The nanobody covered a mostly helical surface of a phage gp6-like head-tail connector protein from Oceanobacillus. Its site combined a stretch of charged, polar and hydrophobic side chains with a tryptophan and an adjoining loop. Nothing here was measured: every structure and every outcome came from computational prediction.

Target sequence: MLSLVKQFLRLDEHYEHDDELLKHLIATAQDYLKNATGQEFDKEKHIHKQIVILLVTSWYENRNTAIAQELDRTLTSMLLQAGLIKNE

Starting nanobody: QVQLVESGGGLVQAGGSLRLSCTASGRTSSIYTVAWFRQAPGKEREFLATVLLSNDKEYYMDSVKGRFTISRDKGKNTVYLQMDSLKPEDTAVYYCTAYAASPYQSQYWGQGTQVTVSS

In silico complex, binder last:
Amino acid sequence: MLSLVKQFLRLDEHYEHDDELLKHLIATAQDYLKNATGQEFDKEKHIHKQIVILLVTSWYENRNTAIAQELDRTLTSMLLQAGLIKNE
Amino acid sequence: QVQLVESGGGLVQAGGSLRLSCTASGRTSSIYTVAWFRQAPGKEREFLATVLLSNDKEYYMDSVKGRFTISRDKGKNTVYLQMDSLKPEDTAVYYCTAYAASPYQSQYWGQGTQVTVSS
Repeated sequence: MLSLVKQFLRLDEHYEHDDELLKHLIATAQDYLKNATGQEFDKEKHIHKQIVILLVTSWYENRNTAIAQELDRTLTSMLLQAGLIKNE
Repeated sequence: QVQLVESGGGLVQAGGSLRLSCTASGRTSSIYTVAWFRQAPGKEREFLATVLLSNDKEYYMDSVKGRFTISRDKGKNTVYLQMDSLKPEDTAVYYCTAYAASPYQSQYWGQGTQVTVSS
């Protein structure tokens, strides 16, 4: 996952300065997936990888701002359409 | 909603120690991860340490490994950052942040606490 996340962020594979930050964000996104769906992260499921990537890239891109992040309506829609979360 | 409040900042001499606290209130059962960042004047906000609440796994930036320790008190919705061997370059505003499941917001920030390390 780390290498794939770096590709989406346009980071050089050898740029390692943020590796610990990205690792914790990946682990956090996997916990989000588990709590939202009851499913453990499965690297063989494309929808699981897409959800993790979207969360991590959103958190990483906004790490320098203390602004309440509107959760991407695209992410919420993807989770609803995939049947991975229920409506509130 | 989740509210985060940092405390424990202050003025300390180089080589000294401080313990920061981050206390969460509101919908705290939705929090999965708590992390500490800092921001020195004129610099970008910098990741320091994190703890995953599901399994207590910890992550640290290399620059603070061995000096900073993250921990938590499960009974008080509080996460701590123990800072030892403080240096003047550790002077910054320290922020806690929480990652949580919510339909509209996935991350929350505290207001920050100032840490000043004098030589």

Residues are numbered sequentially along each chain, without an antibody numbering scheme. Each mutant was built on the working design, the best one so far, and compared with it.

Tyr32Asp + Tyr99Gly was strongly disfavored by the calculation. In CDR1, the binder's Tyr32 had rested against the target's own Tyr32 and Asn35, while Tyr99 in CDR3 had packed against target His24, Leu25, Thr28 and Trp59. The mutant could not be placed reliably on the target. Losing both rings probably removed much of the buried surface, though their separate costs were unknown.

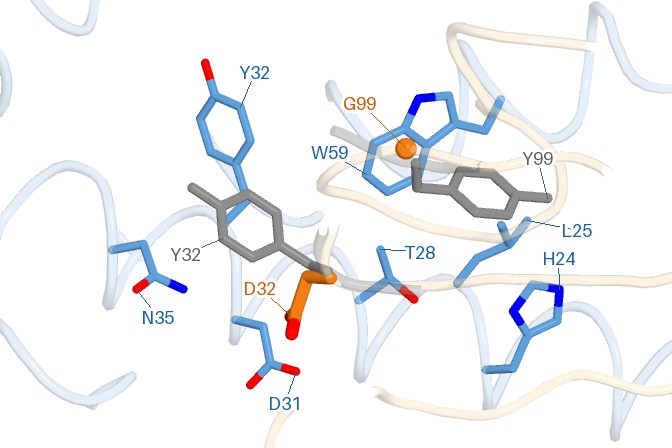
Tyr99Gly + Tyr32Asp near target His24, Thr28, Tyr32 and Trp59, with old side chains in gray, new ones in orange and target residues in blue. Each close-up shows one of several predicted models, with close polar atoms joined by dashes; the text goes by what most predictions agree on, which may be fewer bonds.

Ser54Tyr was a far poorer predicted binder. The small CDR2 serine had formed a hydrogen bond with target Asp31, and with tyrosine no dependable complex emerged. Tyrosine also has a hydroxyl, but holds it much farther from the backbone, perhaps too far to keep that bond.

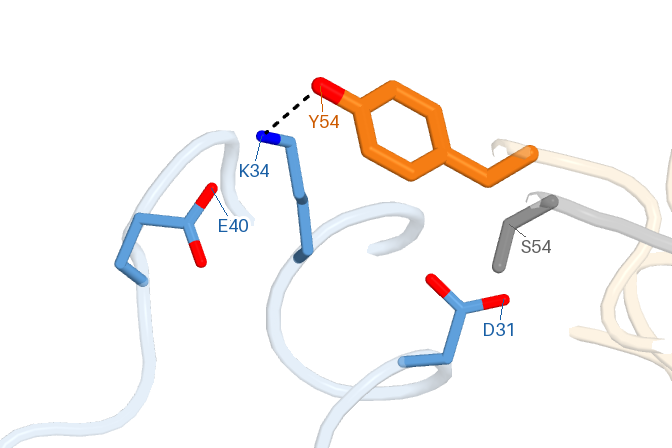
Ser54Tyr with target Asp31, Lys34 and Glu40.

Ser102Asp was computed to be highly unfavorable. This CDR3 serine had only grazed target Tyr32 and Leu71, yet the mutant's binding mode was uncertain. Such light contacts did not explain the loss, although a charge near hydrophobic groups or a change in loop shape might have contributed.

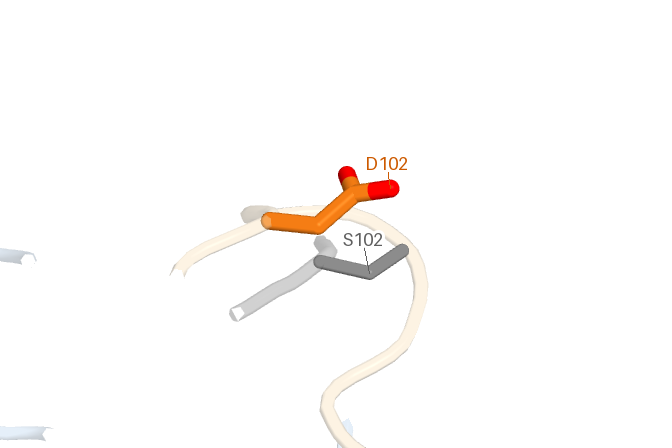
Ser102Asp, with no target residue close enough to be drawn.

The calculation strongly disfavored Tyr99Lys and gave it no trustworthy position on the target. A flexible, charged chain was presumably a poor substitute for the flat ring that had lain against target Leu25 and Trp59, since burying a charge costs favorable interactions with water.

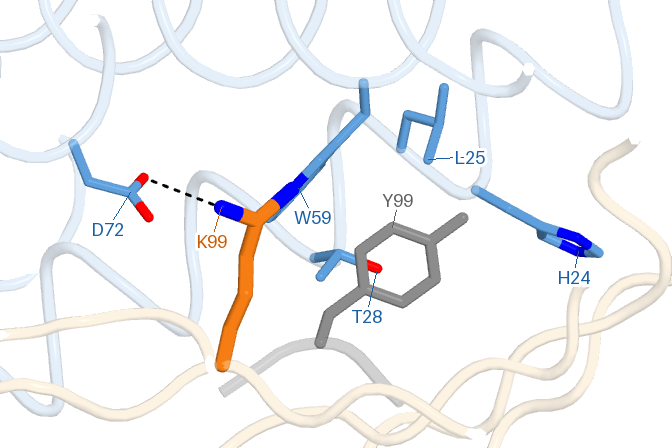
Tyr99Lys with target His24, Leu25, Thr28, Trp59 and Asp72.

Ser54Thr + Gln105Glu made a much poorer predicted binder, with no clear binding mode. Threonine added a methyl beside the hydroxyl that had bonded to target Asp31, and glutamate put a charge where CDR3 Gln105 had touched target Ala68. Either modest change could have been responsible.

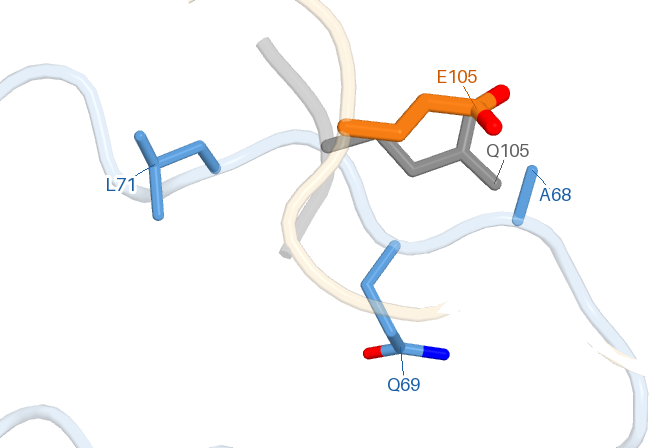
Gln105Glu with target Ala68, Gln69 and Leu71.

Tyr99Phe was computed to be very unfavorable, and its placement was unreliable. Phenylalanine kept the ring that had met target His24, Leu25, Thr28 and Trp59, lacking only the hydroxyl. No hydrogen bond to the target had been identified for that hydroxyl, so the contacts left the result unexplained. Aromatic character alone appeared insufficient.

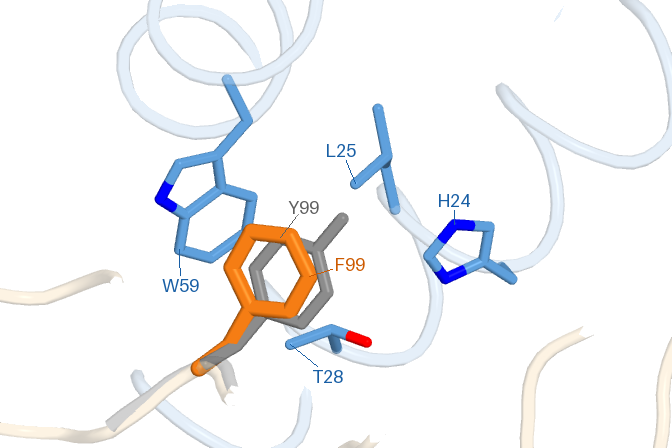
Tyr99Phe with target His24, Leu25, Thr28 and Trp59.

Tyr99Gln, too, was heavily disfavored by the calculation, which found no convincing complex. Glutamine offered polarity without a broad face to set against target Leu25 and Trp59. Together with the phenylalanine result, this suggested that the position needed both ring and hydroxyl.

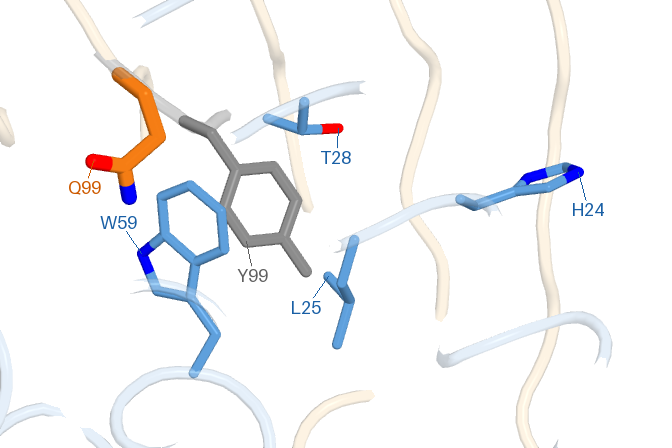
Tyr99Gln with target His24, Leu25, Thr28 and Trp59.

With Leu52Trp + Tyr99Ala, predicted binding was far poorer and the arrangement of the two proteins was unresolved. CDR2 Leu52 had sat against target Ala27, where tryptophan may have been too bulky. However, alanine also stripped away the Tyr99 ring, which could have sufficed, so little was learned about position 52.

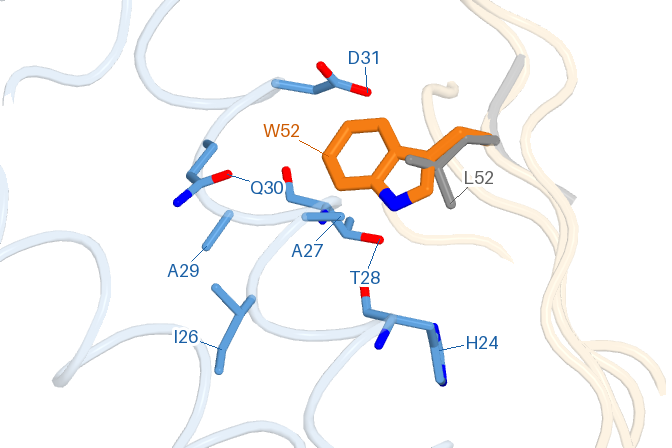
Leu52Trp with target His24, Ala27, Thr28 and Asp31.

Ser54His + Tyr59Ile was strongly disfavored by the calculation. The serine had bonded to target Asp31, and CDR2 Tyr59 had lain along target Lys23 and His24. The mutant had no credible placement. Histidine may have been too large for the first role, or branched isoleucine too short for the second.

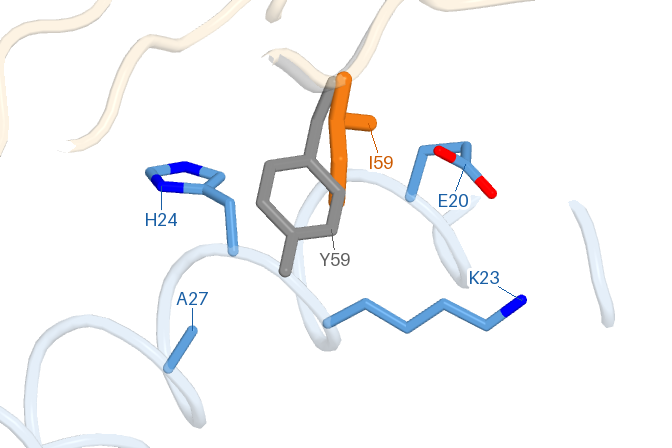
Tyr59Ile with target Glu20, Lys23, His24 and Ala27.

Ser106Trp proved a much poorer predicted binder. In CDR3, Ser106 had both packed against target Trp59 and formed a hydrogen bond with it. No reliable complex was obtained with tryptophan, whose double ring probably could not fit where a serine had approached so closely.

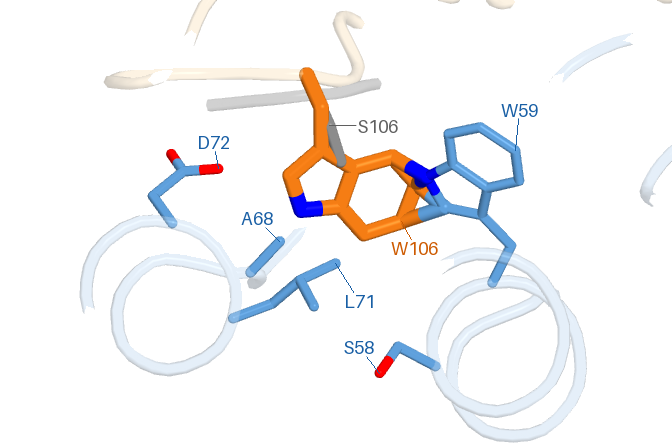
Ser106Trp with target Ser58, Trp59, Ala68 and Leu71.

Ser106Asn was computed to be very unfavorable as well, again without a settled binding mode. Asparagine can form hydrogen bonds, but is longer and wider than serine. Both substitutions were consistent with a tight space beside target Trp59 that suited a small hydroxyl.

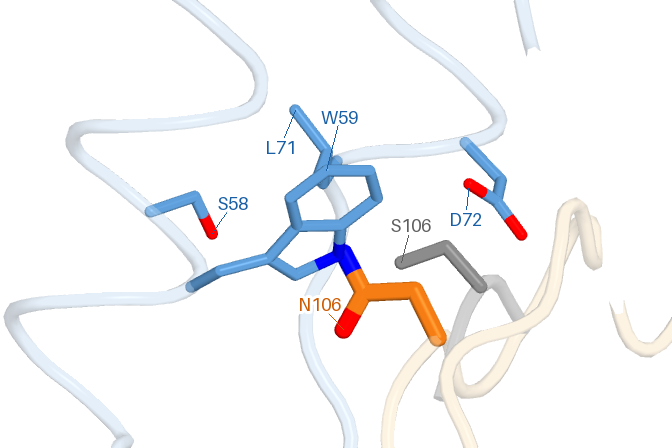
Ser106Asn with target Ser58, Trp59, Leu71 and Asp72.

Tyr32Leu was favored by the calculation and became the working design. Where the binder's tyrosine had touched target Tyr32 and Asn35, leucine packed against Thr28, Asp31 and Tyr32. In CDR3, Ala101 gained contact with target Asn35, and Ser102 gained a backbone hydrogen bond to target Tyr32. The smaller hydrophobic side chain may have let both loops settle more closely onto the helices.

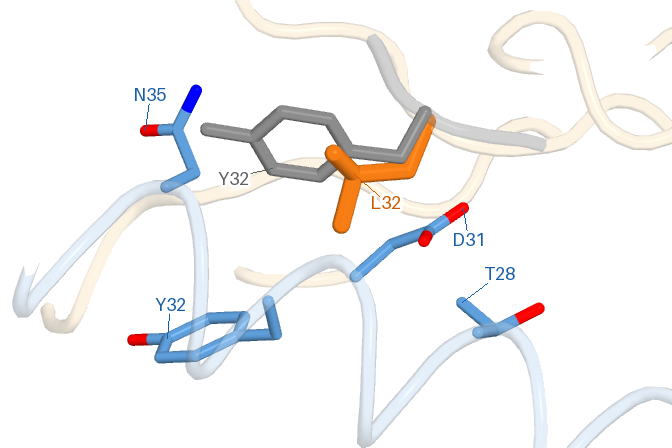
Tyr32Leu with target Thr28, Asp31, Tyr32 and Asn35.

Thr33Val was a far poorer predicted binder and could not be positioned with confidence. CDR1 Thr33 had packed against target Thr28 and formed a hydrogen bond with it. Valine has nearly the same shape, with a methyl replacing the hydroxyl, which pointed to the lost hydrogen bond as the cause.

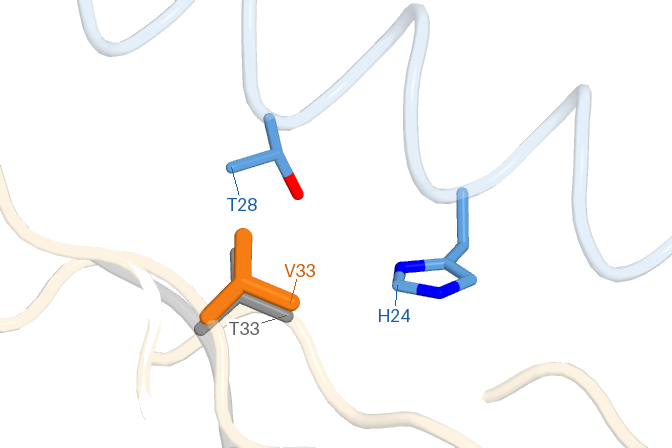
Thr33Val with target His24 and Thr28.

Tyr59Arg + Ala100Val was computed to be favorable, and both mutations joined Leu32 in the working design. Arginine kept the packing against target Lys23 and His24 and added a salt bridge to Glu20, although it brought positive charge near Lys23. CDR3 Val100, like the alanine, only brushed target Tyr32. Elsewhere, binder Thr33 gained packing against target His24, Thr50 gained a hydrogen bond to it, and Arg45 formed a backbone hydrogen bond to target Asn64. The salt bridge was an appealing explanation, but neither mutation had been tried alone.

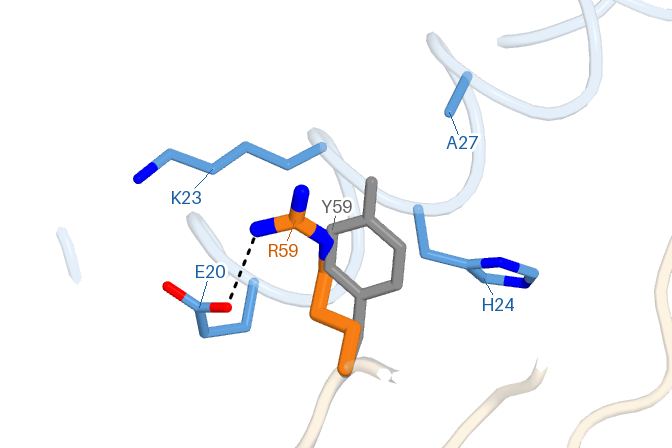
Tyr59Arg with target Glu20, Lys23, His24 and Ala27.

Thr33Ser + Arg59Tyr was computed to be about neutral and was not kept. Serine preserved the hydrogen bond to target Thr28 but lost threonine's packing against His24 and Thr28. Tyrosine still lay along target Lys23 and His24, with neither the salt bridge nor the nearby like charge, and binder Leu52 lost contact with target Asp31. The salt bridge therefore seemed dispensable, at least alongside Ser33.

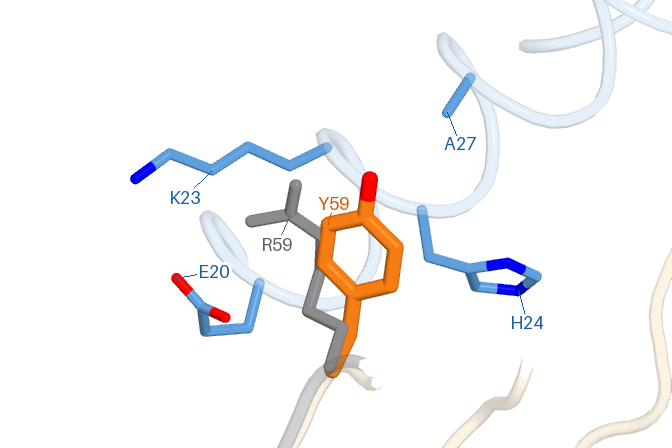
Arg59Tyr with target Glu20, Lys23, His24 and Ala27.

The calculation strongly disfavored Arg59Asp + Tyr104Glu. Aspartate touched target His24 and formed a hydrogen bond with it, but lost the packing on Lys23 and faced Glu20 with a like charge. CDR3 Tyr104 had skimmed target Gln69, Glu70 and Leu71, whereas glutamate made no lasting contact. Packing also disappeared between binder Thr33 and target His24, binder Glu44 and target Asn64, and binder Phe47 and target Glu20. Repulsion from acidic target residues was plausible, but could not be assigned to one mutation.

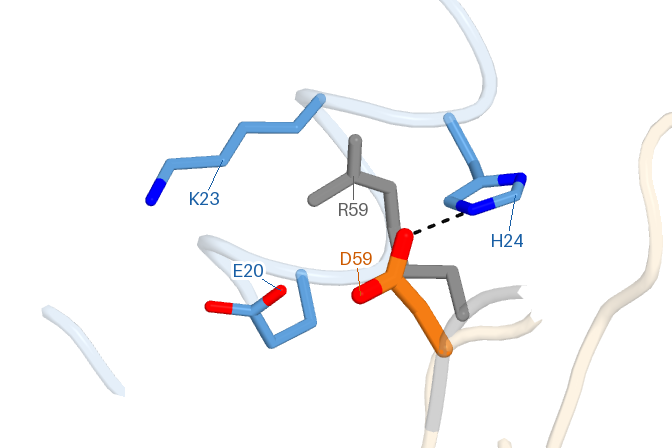
Arg59Asp with target Glu20, Lys23 and His24.

Gln107Leu was computed to be highly unfavorable, yielding no dependable complex. CDR3 Gln107 had rested against target Trp59, which might have seemed a good partner for leucine. The contacts offered no clear reason, though glutamine's slimmer shape or polar tip may have mattered.

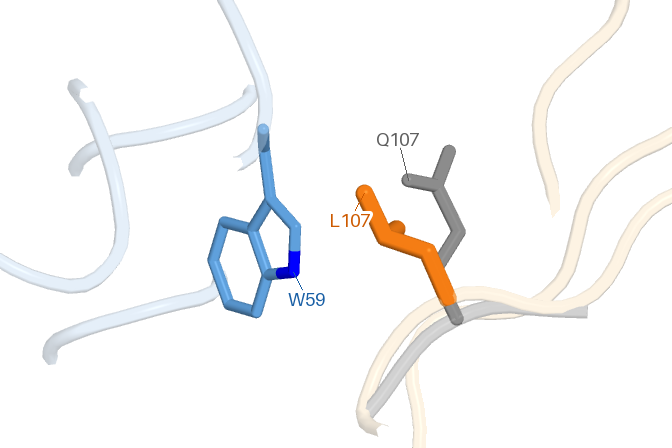
Gln107Leu with target Trp59.

Thr33Ser alone left predicted binding essentially unchanged, and the working design kept threonine. Serine formed hydrogen bonds with target His24 and Thr28 in place of threonine's packing and Thr28 bond. Binder Leu52 shifted from target Asp31 to Thr28, while Phe47 and Tyr99 lost contact with target His24. Set beside valine, serine suggested that the hydroxyl mattered more than the methyl. Its similar outcome with either arginine or tyrosine at position 59 also cautioned against crediting the earlier gain to the salt bridge.

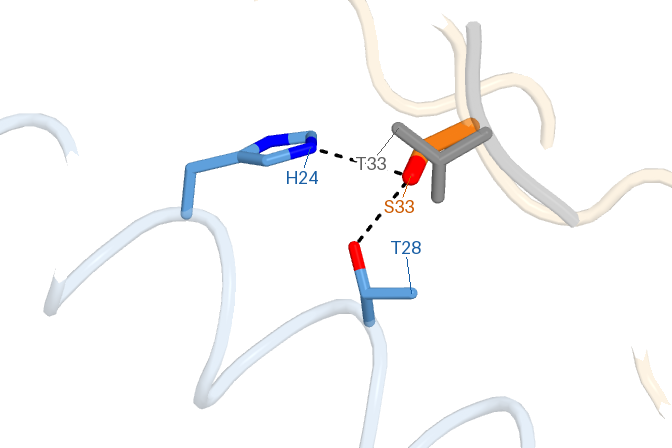
Thr33Ser with target His24 and Thr28.

The best design overall carried Tyr32Leu + Tyr59Arg + Ala100Val. It was a far better predicted binder than the starting nanobody, although its modelled interface was only moderately certain.

Final nanobody: QVQLVESGGGLVQAGGSLRLSCTASGRTSSILTVAWFRQAPGKEREFLATVLLSNDKERYMDSVKGRFTISRDKGKNTVYLQMDSLKPEDTAVYYCTAYVASPYQSQYWGQGTQVTVSS

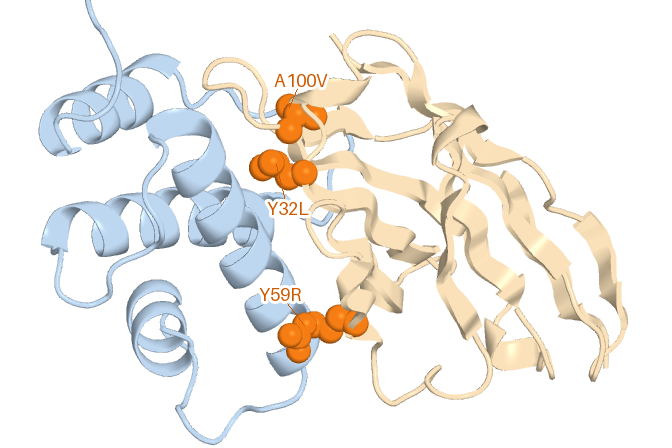
The final complex, with the target in pale blue, the binder in pale orange and side chains that differ from the start as orange spheres.

Overall, the predictions favored a binder with tyrosine at position 99, spanning target His24, Leu25, Thr28 and Trp59. Around it they favored small hydroxyl side chains: threonine or serine at 33 for target Thr28, serine at 54 for Asp31, and serine at 106 for Trp59, with Gln107 and Ser102 retained. Leucine was preferred to tyrosine at 32, against target Thr28, Asp31 and Tyr32. Position 59 accepted arginine or tyrosine, both long enough to lie along target Lys23 and His24, and Val100 accompanied a gain without a demonstrated role. Framework residues completed the modelled interface, with Phe37 and Phe47 against target Leu21, and Glu44, Arg45 and Trp109 along the loop from target Arg63 to Ala66.

The predictions argued against replacing Tyr99, even with phenylalanine, enlarging Ser54 or Ser106, removing the hydroxyl at 33, or putting leucine at 107. Every mutant that introduced an acidic residue was also disfavored, although only Ser102Asp tested such a change on its own.